# Nanobody recognition of a helix-turn-helix protein

The target is a helix-turn-helix protein from Betaproteobacteria.

Target sequence: MTPLRIARKQKNLTQKALAQVVGVSQAHISMVESGSERASAQLAEKLVEVIGRKLITEEQVLYPERYQND

Starting nanobody, numbered sequentially along the chain: QVQLVESGGGLAQAGGSLRLSCAASGRISSSYMVAWFRQPPGKEREFVAAGPLSGGSTYYADSVKGRFTISRDNAKNTVYLQMNSLKPEDTAVYYCAAWDTDDTRPGGSLTYWGQGTQVTVSS

Co-folded model of the target and the binder:
Amino acid sequence: MTPLRIARKQKNLTQKALAQVVGVSQAHISMVESGSERASAQLAEKLVEVIGRKLITEEQVLYPERYQND
Amino acid sequence: QVQLVESGGGLAQAGGSLRLSCAASGRISSSYMVAWFRQPPGKEREFVAAGPLSGGSTYYADSVKGRFTISRDNAKNTVYLQMNSLKPEDTAVYYCAAWDTDDTRPGGSLTYWGQGTQVTVSS
Repeated sequence: MTPLRIARKQKNLTQKALAQVVGVSQAHISMVESGSERASAQLAEKLVEVIGRKLITEEQVLYPERYQND
Repeated sequence: QVQLVESGGGLAQAGGSLRLSCAASGRISSSYMVAWFRQPPGKEREFVAAGPLSGGSTYYADSVKGRFTISRDNAKNTVYLQMNSLKPEDTAVYYCAAWDTDDTRPGGSLTYWGQGTQVTVSS
């Protein structure tokens, strides 16, 4: 489970709501959370501001593979 | 513990303006994100606007950009949604929501919701 998915769920935010706030499709949020797509730097900054910088970092959004268990 | 109460809804004509208020009771700090959502008749709730109380970036749905403005008065513990150039499709129940972006507690977020205020825009 990626850091972004964990942090979003901890805030009780749906993928749909988060996507709407940051201005992308729900499908794009889903693919970033699964690791199928990489977030842009601009999207990562928005996600961290909306969720909270104490809970997730831009590096964790951009490079989730560095924080996952094998 | 935060309680949110929306007010300022009502009937407006197309092209008109309304200002919604979201008054918070309890502790609300600069670490909070506050958002407005709306639920049009027979449709799912959709995002309108959001911004951190700290004065960071503001976010708007494409359908309201340039017409709606989110703002705050920290002395009154109140967030506003200024709605200009109203259209009939803006008709909805408007809700405010808030969450603490500094809260890292395991087991989930404490997201607070108001009960909603009706906005009706006639042709």

All structures and effects on binding described here come from computation, and none has been measured.

## The binding loops and the target's helices

The first candidate changes S to G at position 54, in the binder's CDR2. Were the binder to take on this substitution, the predicted result would be essentially no change in binding. Neither serine nor glycine makes a lasting contact with the target, so removing the hydroxyl costs the interface nothing visible. The starting design remains the reference, the best design so far, on which each candidate is built and against which it is judged.

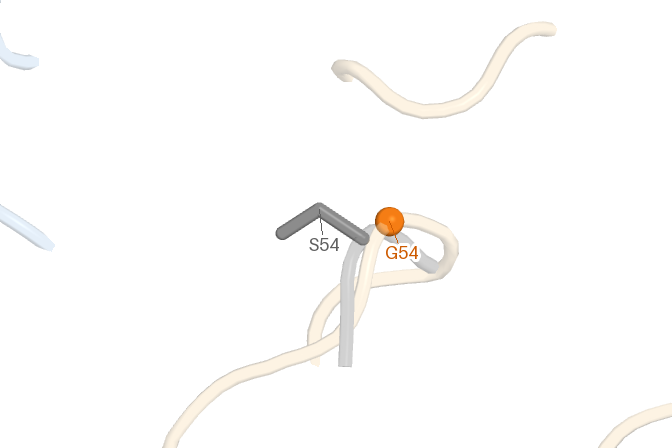
S to G at binder position 54, with the old side chain in gray and the new in orange; target residues, blue in these close-ups, are too distant to appear here. Only one of the repeated predictions is pictured each time, with dashes for its possible hydrogen bonds; only those that persist from model to model count as bonds in the text.

The next candidate changes S to F at position 57, also in CDR2. The takeaway is that predicted binding holds about steady. Serine makes two hydrogen bonds to the target's E49, one through its backbone. Phenylalanine keeps neither and only grazes E49, and the binder's M33 loses its packing against that glutamate too. The contacts do not explain why these losses cost so little. The reference keeps its serine.

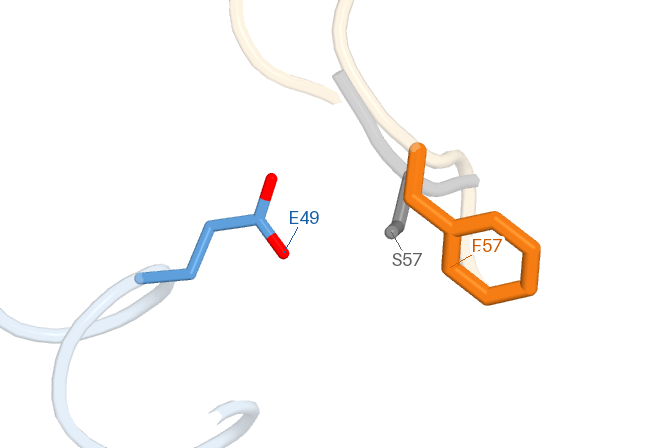
S to F at binder position 57, beside the target's E49.

In CDR3, a candidate changes G to K at position 108. Think of this as a roughly neutral substitution for predicted binding. Glycine just brushes the target's Q10, and lysine finds no steady partner. Two hydrogen bonds disappear elsewhere, from the backbone of the binder's R105 to the target's Q10 and from the binder's T111 to the backbone of the target's K11. The design seems to tolerate these losses, but the substitution is not carried forward.

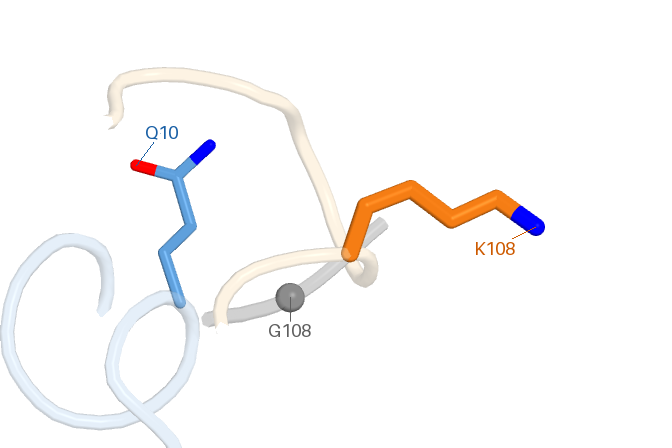
G to K at binder position 108, near the target's Q10.

In CDR1, a candidate changes M to R at position 33. Owing to this substitution, the complex is predicted to weaken. Methionine lies against E49 and V50 on a target helix. Arginine might seem a natural partner for the glutamate, but the model cannot place this candidate reliably, so its contacts are unknown. One possibility is that a charged group fits poorly where a flexible, nonpolar chain covered the valine. Methionine stays.

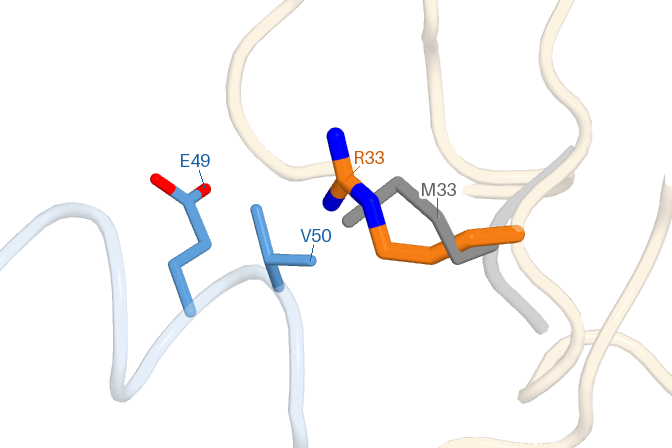
M to R at binder position 33, with the target's E49 and V50.

## CDR3 at the end of a target helix

The next candidate changes L to P at position 110, in CDR3. Swapping in proline is predicted to make the nanobody a much stronger binder. Leucine has no stable contact with the target, and proline only skims its N12, so direct contact hardly accounts for the gain. Because its ring restricts backbone rotation, proline may hold CDR3 in a shape suited to the target's Q10, K11 and N12, where a helix gives way to a loop. This candidate becomes the reference.

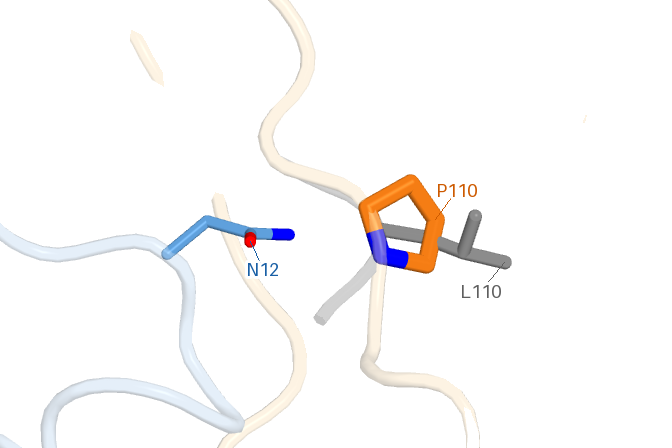
L to P at binder position 110, near the target's N12.

One residue earlier, a candidate changes S to P at position 109. Under this substitution, predicted affinity falls sharply. In the reference, serine makes a backbone-to-backbone hydrogen bond with the target's Q10, a hydrogen bond to K11 and a backbone hydrogen bond to N12. Proline retains none of them, and new packing between the binder's framework residue F37 and the target's A17 does not compensate. Proline has neither a backbone NH nor a polar side chain, which probably makes it unsuitable where the loop bonds directly to the target. The reference is unchanged.

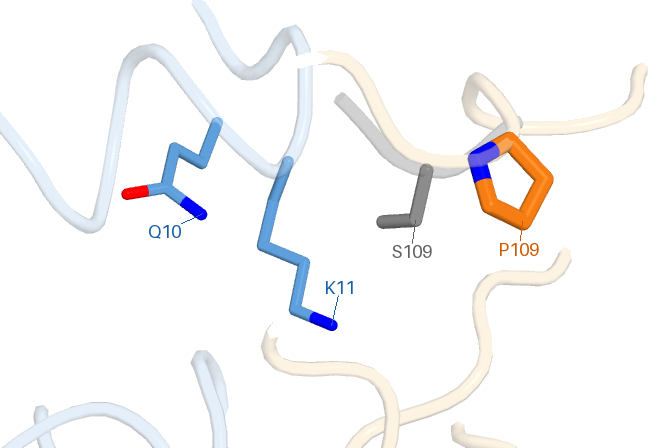
S to P at binder position 109, with the target's Q10 and K11.

## Contacts shared between CDR2 and CDR3

One candidate combines S to T at position 57 and Y to H at position 59, both in CDR2, with D to G at position 100 in CDR3. Were the binder to take on all three, the predicted result would be a large loss of binding. In the reference, S57 hydrogen-bonds to the target's E49, and the backbone of D100 to its K11. The binder's Y59 packs against the target's V21, K46, E49 and V50 and also hydrogen-bonds to E49.

No dependable pose emerges for the candidate. The smaller, more polar histidine may cover the valines poorly, and glycine may loosen CDR3, but the loss cannot be assigned to any one substitution. None is kept.

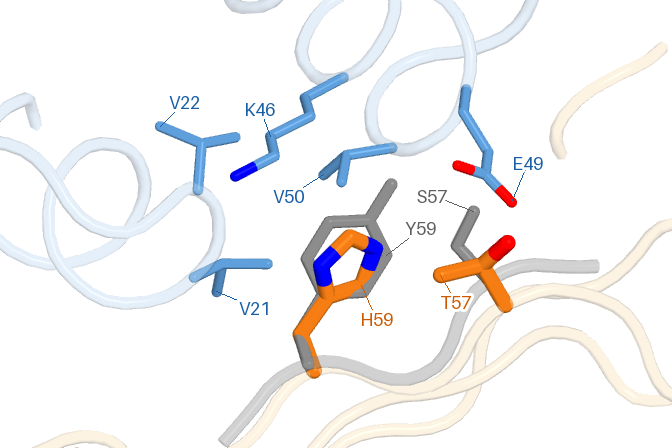
Y to H at binder position 59 and S to T at position 57, with the target's V21, V22, K46, E49 and V50.

Within CDR3, a candidate changes T to V at position 101. The takeaway is that predicted binding deteriorates severely. Threonine rests against the target's I51. Valine, nearly the same shape but with a methyl in place of the hydroxyl, keeps that packing and adds a backbone hydrogen bond to the target's K11. These contacts offer no explanation for the loss, and threonine is retained.

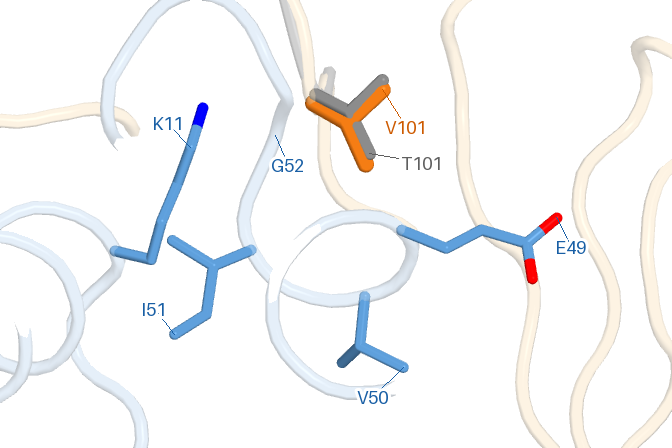
T to V at binder position 101, with target residues including K11 and I51.

Further along CDR3, a candidate changes P to T at position 106. Think of this as a major downgrade to predicted binding. Both residues make only glancing contact with the target's Q10. However, the binder's T104 loses its backbone hydrogen bond to Q10, while the framework's F37 gains packing against the target's A17. This suggests that proline supports a loop shape that presents neighboring backbone groups to the target. P106 stays.

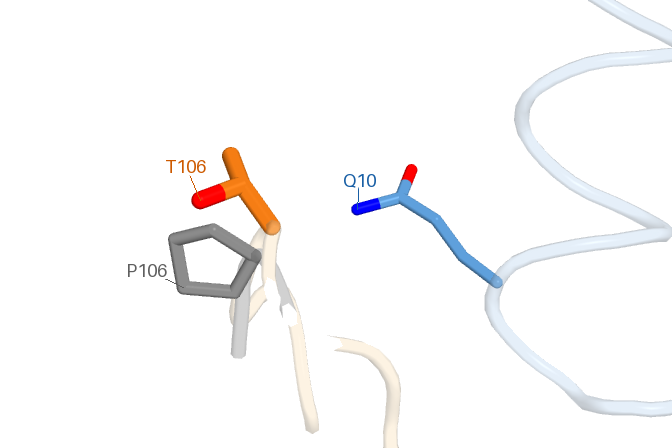
P to T at binder position 106, near the target's Q10.

The next candidate combines Y to F at position 59, S to N at position 109 and T to V at position 111. Owing to these substitutions together, the complex is predicted to strengthen. In CDR2, phenylalanine gives up tyrosine's hydrogen bond to the target's E49 but still packs against V21, K46, E49 and V50, suggesting that the ring matters more than the hydroxyl.

In CDR3, asparagine preserves serine's three hydrogen bonds and adds packing against the target's Q10 and K11. Valine settles against the target's N12, whereas threonine only grazed K11. The binder's F37 also meets the target's A17. Broader packing plausibly underlies the gain, though no single substitution can be credited. All three enter the new reference.

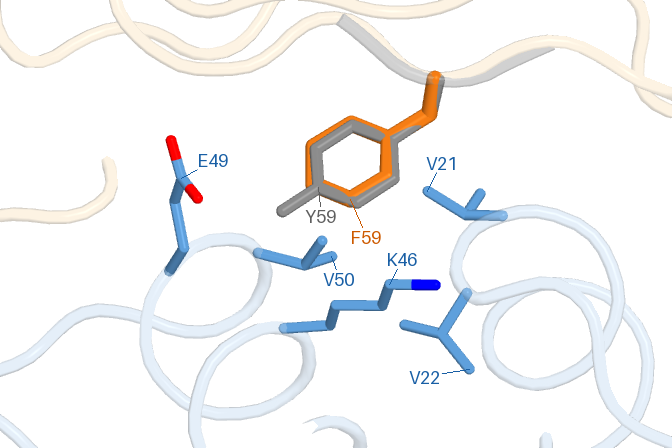
Y to F at binder position 59, with the target's V21, V22, K46, E49 and V50.

## CDR3 along target residues Q10 to N12

A candidate now changes N to F at position 109. Swapping in phenylalanine is predicted to leave a much weaker binder. The backbone hydrogen bonds to the target's Q10 and N12 survive, as does packing against Q10 and K11, but the ring cannot reproduce asparagine's hydrogen bond to K11. The binder's T104 and R105 also lose their backbone hydrogen bonds to Q10. A bulky group here probably displaces the adjoining part of the loop, whereas compact serine and asparagine fit. Asparagine is kept.

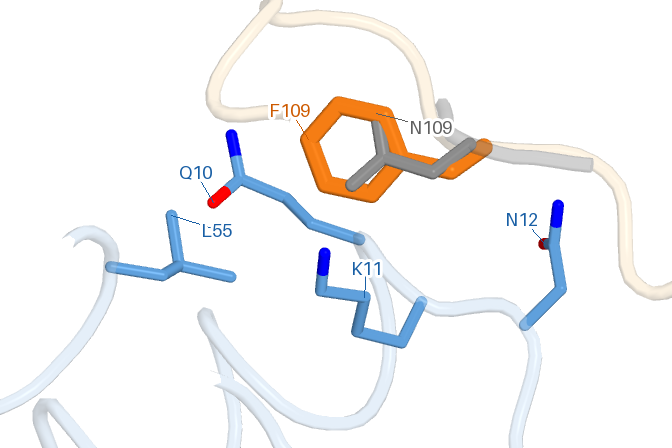
N to F at binder position 109, with the target's Q10, K11, N12 and L55.

The neighboring site is tested by changing G to P at position 108. Under this substitution, predicted affinity goes up. Glycine lightly touches the target's Q10 and N12, while proline packs against N12. The gain comes even though the binder's N109 loses its packing on the target's K11 and its backbone hydrogen bond to N12. Replacing the most flexible residue with the most constrained may steady the loop as well as supply a contact surface. This candidate becomes the reference.

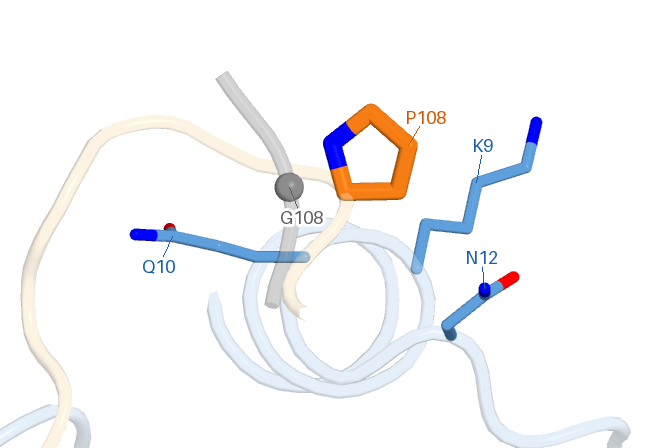
G to P at binder position 108, with the target's K9, Q10 and N12.

The same site then changes from P to K at position 108. Were the binder to take on this substitution, the predicted result would be a loss of binding. Packing against the target's N12 gives way to faint contacts with K9, Q10 and N12, although the binder's N109 regains its packing on the target's K11. Since lysine earlier performed about as well as glycine, the loss more likely reflects the removal of proline than a particular penalty for lysine. Proline remains.

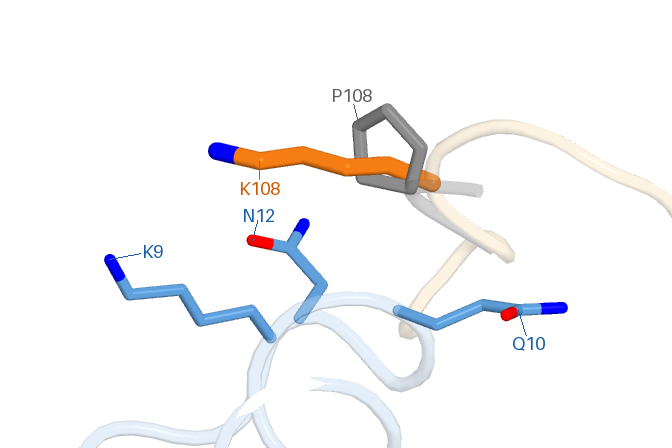
P to K at binder position 108, with the target's K9, Q10 and N12.

## CDR3 beside target residues I51 and K54

The change from T to V at position 101 returns, now on the current reference. This time the takeaway is that predicted binding holds roughly steady. Valine packs against the target's I51 as threonine does, while the binder's N109 loses its hydrogen bond to the target's K11. The contrast with the earlier large loss suggests that the effect depends on the rest of the binder, though the contacts do not show how. The reference keeps threonine.

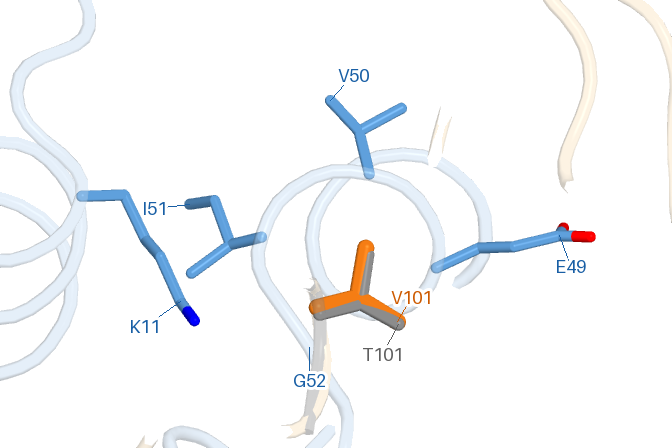
T to V at binder position 101 in the updated reference, with target residues including K11 and I51.

Another candidate changes T to S at position 101. Think of this as a downgrade to predicted binding. Serine keeps the hydroxyl but lacks the methyl, and it trades packing against the target's I51 for a backbone hydrogen bond to K11. The binder's N109 again loses its hydrogen bond to K11. That also happens with valine on this reference at no clear cost, so the missing I51 contact is the likelier cause, although that contact did not protect valine on the earlier reference. Serine is not adopted.

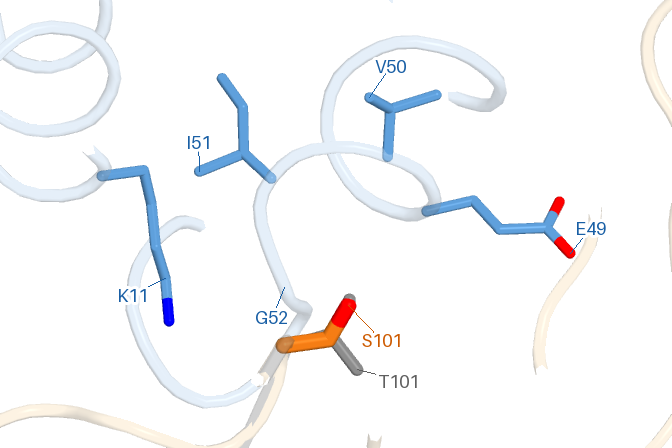
T to S at binder position 101, with target residues including K11 and I51.

A further candidate combines F to V at position 59, T to D at position 101 and T to I at position 104. Owing to this set, the complex is predicted to weaken greatly. In the reference, F59 covers the target's V21, K46, E49 and V50, and T101 rests on its I51. T104 packs against the target's K54 and makes a backbone hydrogen bond to Q10. The candidate's position on the target is too uncertain to reveal its contacts. Valine may be too small to replace the ring, and aspartate may sit badly beside the nonpolar I51, but the three effects cannot be separated. The reference stands.

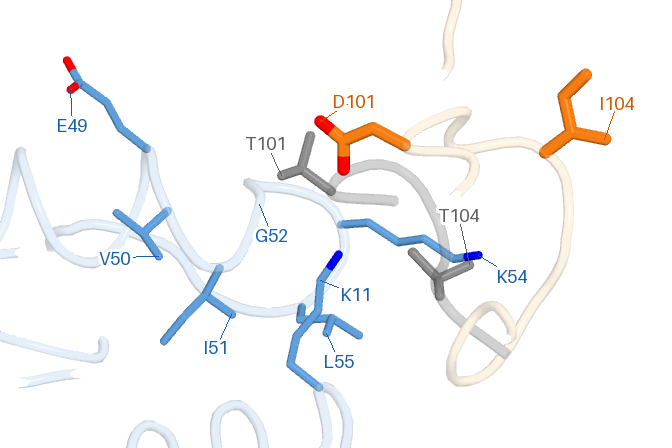
T to D at binder position 101 and T to I at position 104, with target residues including K11, I51, K54 and L55.

## The assembled interface

The best design overall carries Y to F at position 59, G to P at 108, S to N at 109, L to P at 110 and T to V at 111. It is predicted to bind far better than the starting nanobody, and its interface is modelled with confidence.

Final sequence: QVQLVESGGGLAQAGGSLRLSCAASGRISSSYMVAWFRQPPGKEREFVAAGPLSGGSTFYADSVKGRFTISRDNAKNTVYLQMNSLKPEDTAVYYCAAWDTDDTRPGPNPVYWGQGTQVTVSS

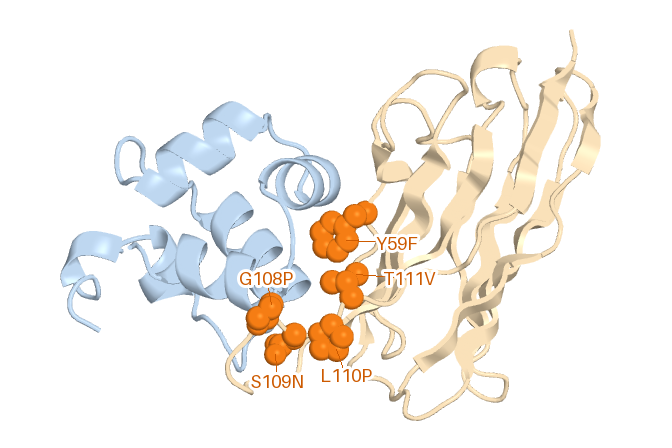
The final complex, with the target in pale blue, the binder in pale orange and the side chains that differ from the start as orange spheres.

The predictions favor a CDR3 that offers its backbone to the target's Q10 and K11 through binder positions 100, 103, 104, 105 and 109. They favor proline at 106, 108 and 110, probably to hold that shape, and a compact polar residue such as asparagine or serine at 109. Together with P108, valine at 111 covers the target's N12. Threonine is the most dependable choice at 101, against the target's I51.

On the neighboring helical surface, the predictions favor phenylalanine or tyrosine at binder position 59, over the target's V21, K46, E49 and V50, with methionine nearby at 33. Binder positions 54 and 57 tolerate the single substitutions tried. Other modelled contacts go untested by substitution: the binder's F37 meets the target's A17, F47 meets Q20 and V21, and W99 meets L13 and V50. The binder's E44 and D102 form salt bridges with the target's K16 and K54, respectively.

The predictions argue against arginine at binder position 33, serine at 101, proline or a bulky ring at 109, and giving up the prolines at 106 and 108. Valine at 101 is a risk, and the losses with histidine or valine at 59 call for caution, though both come with other substitutions.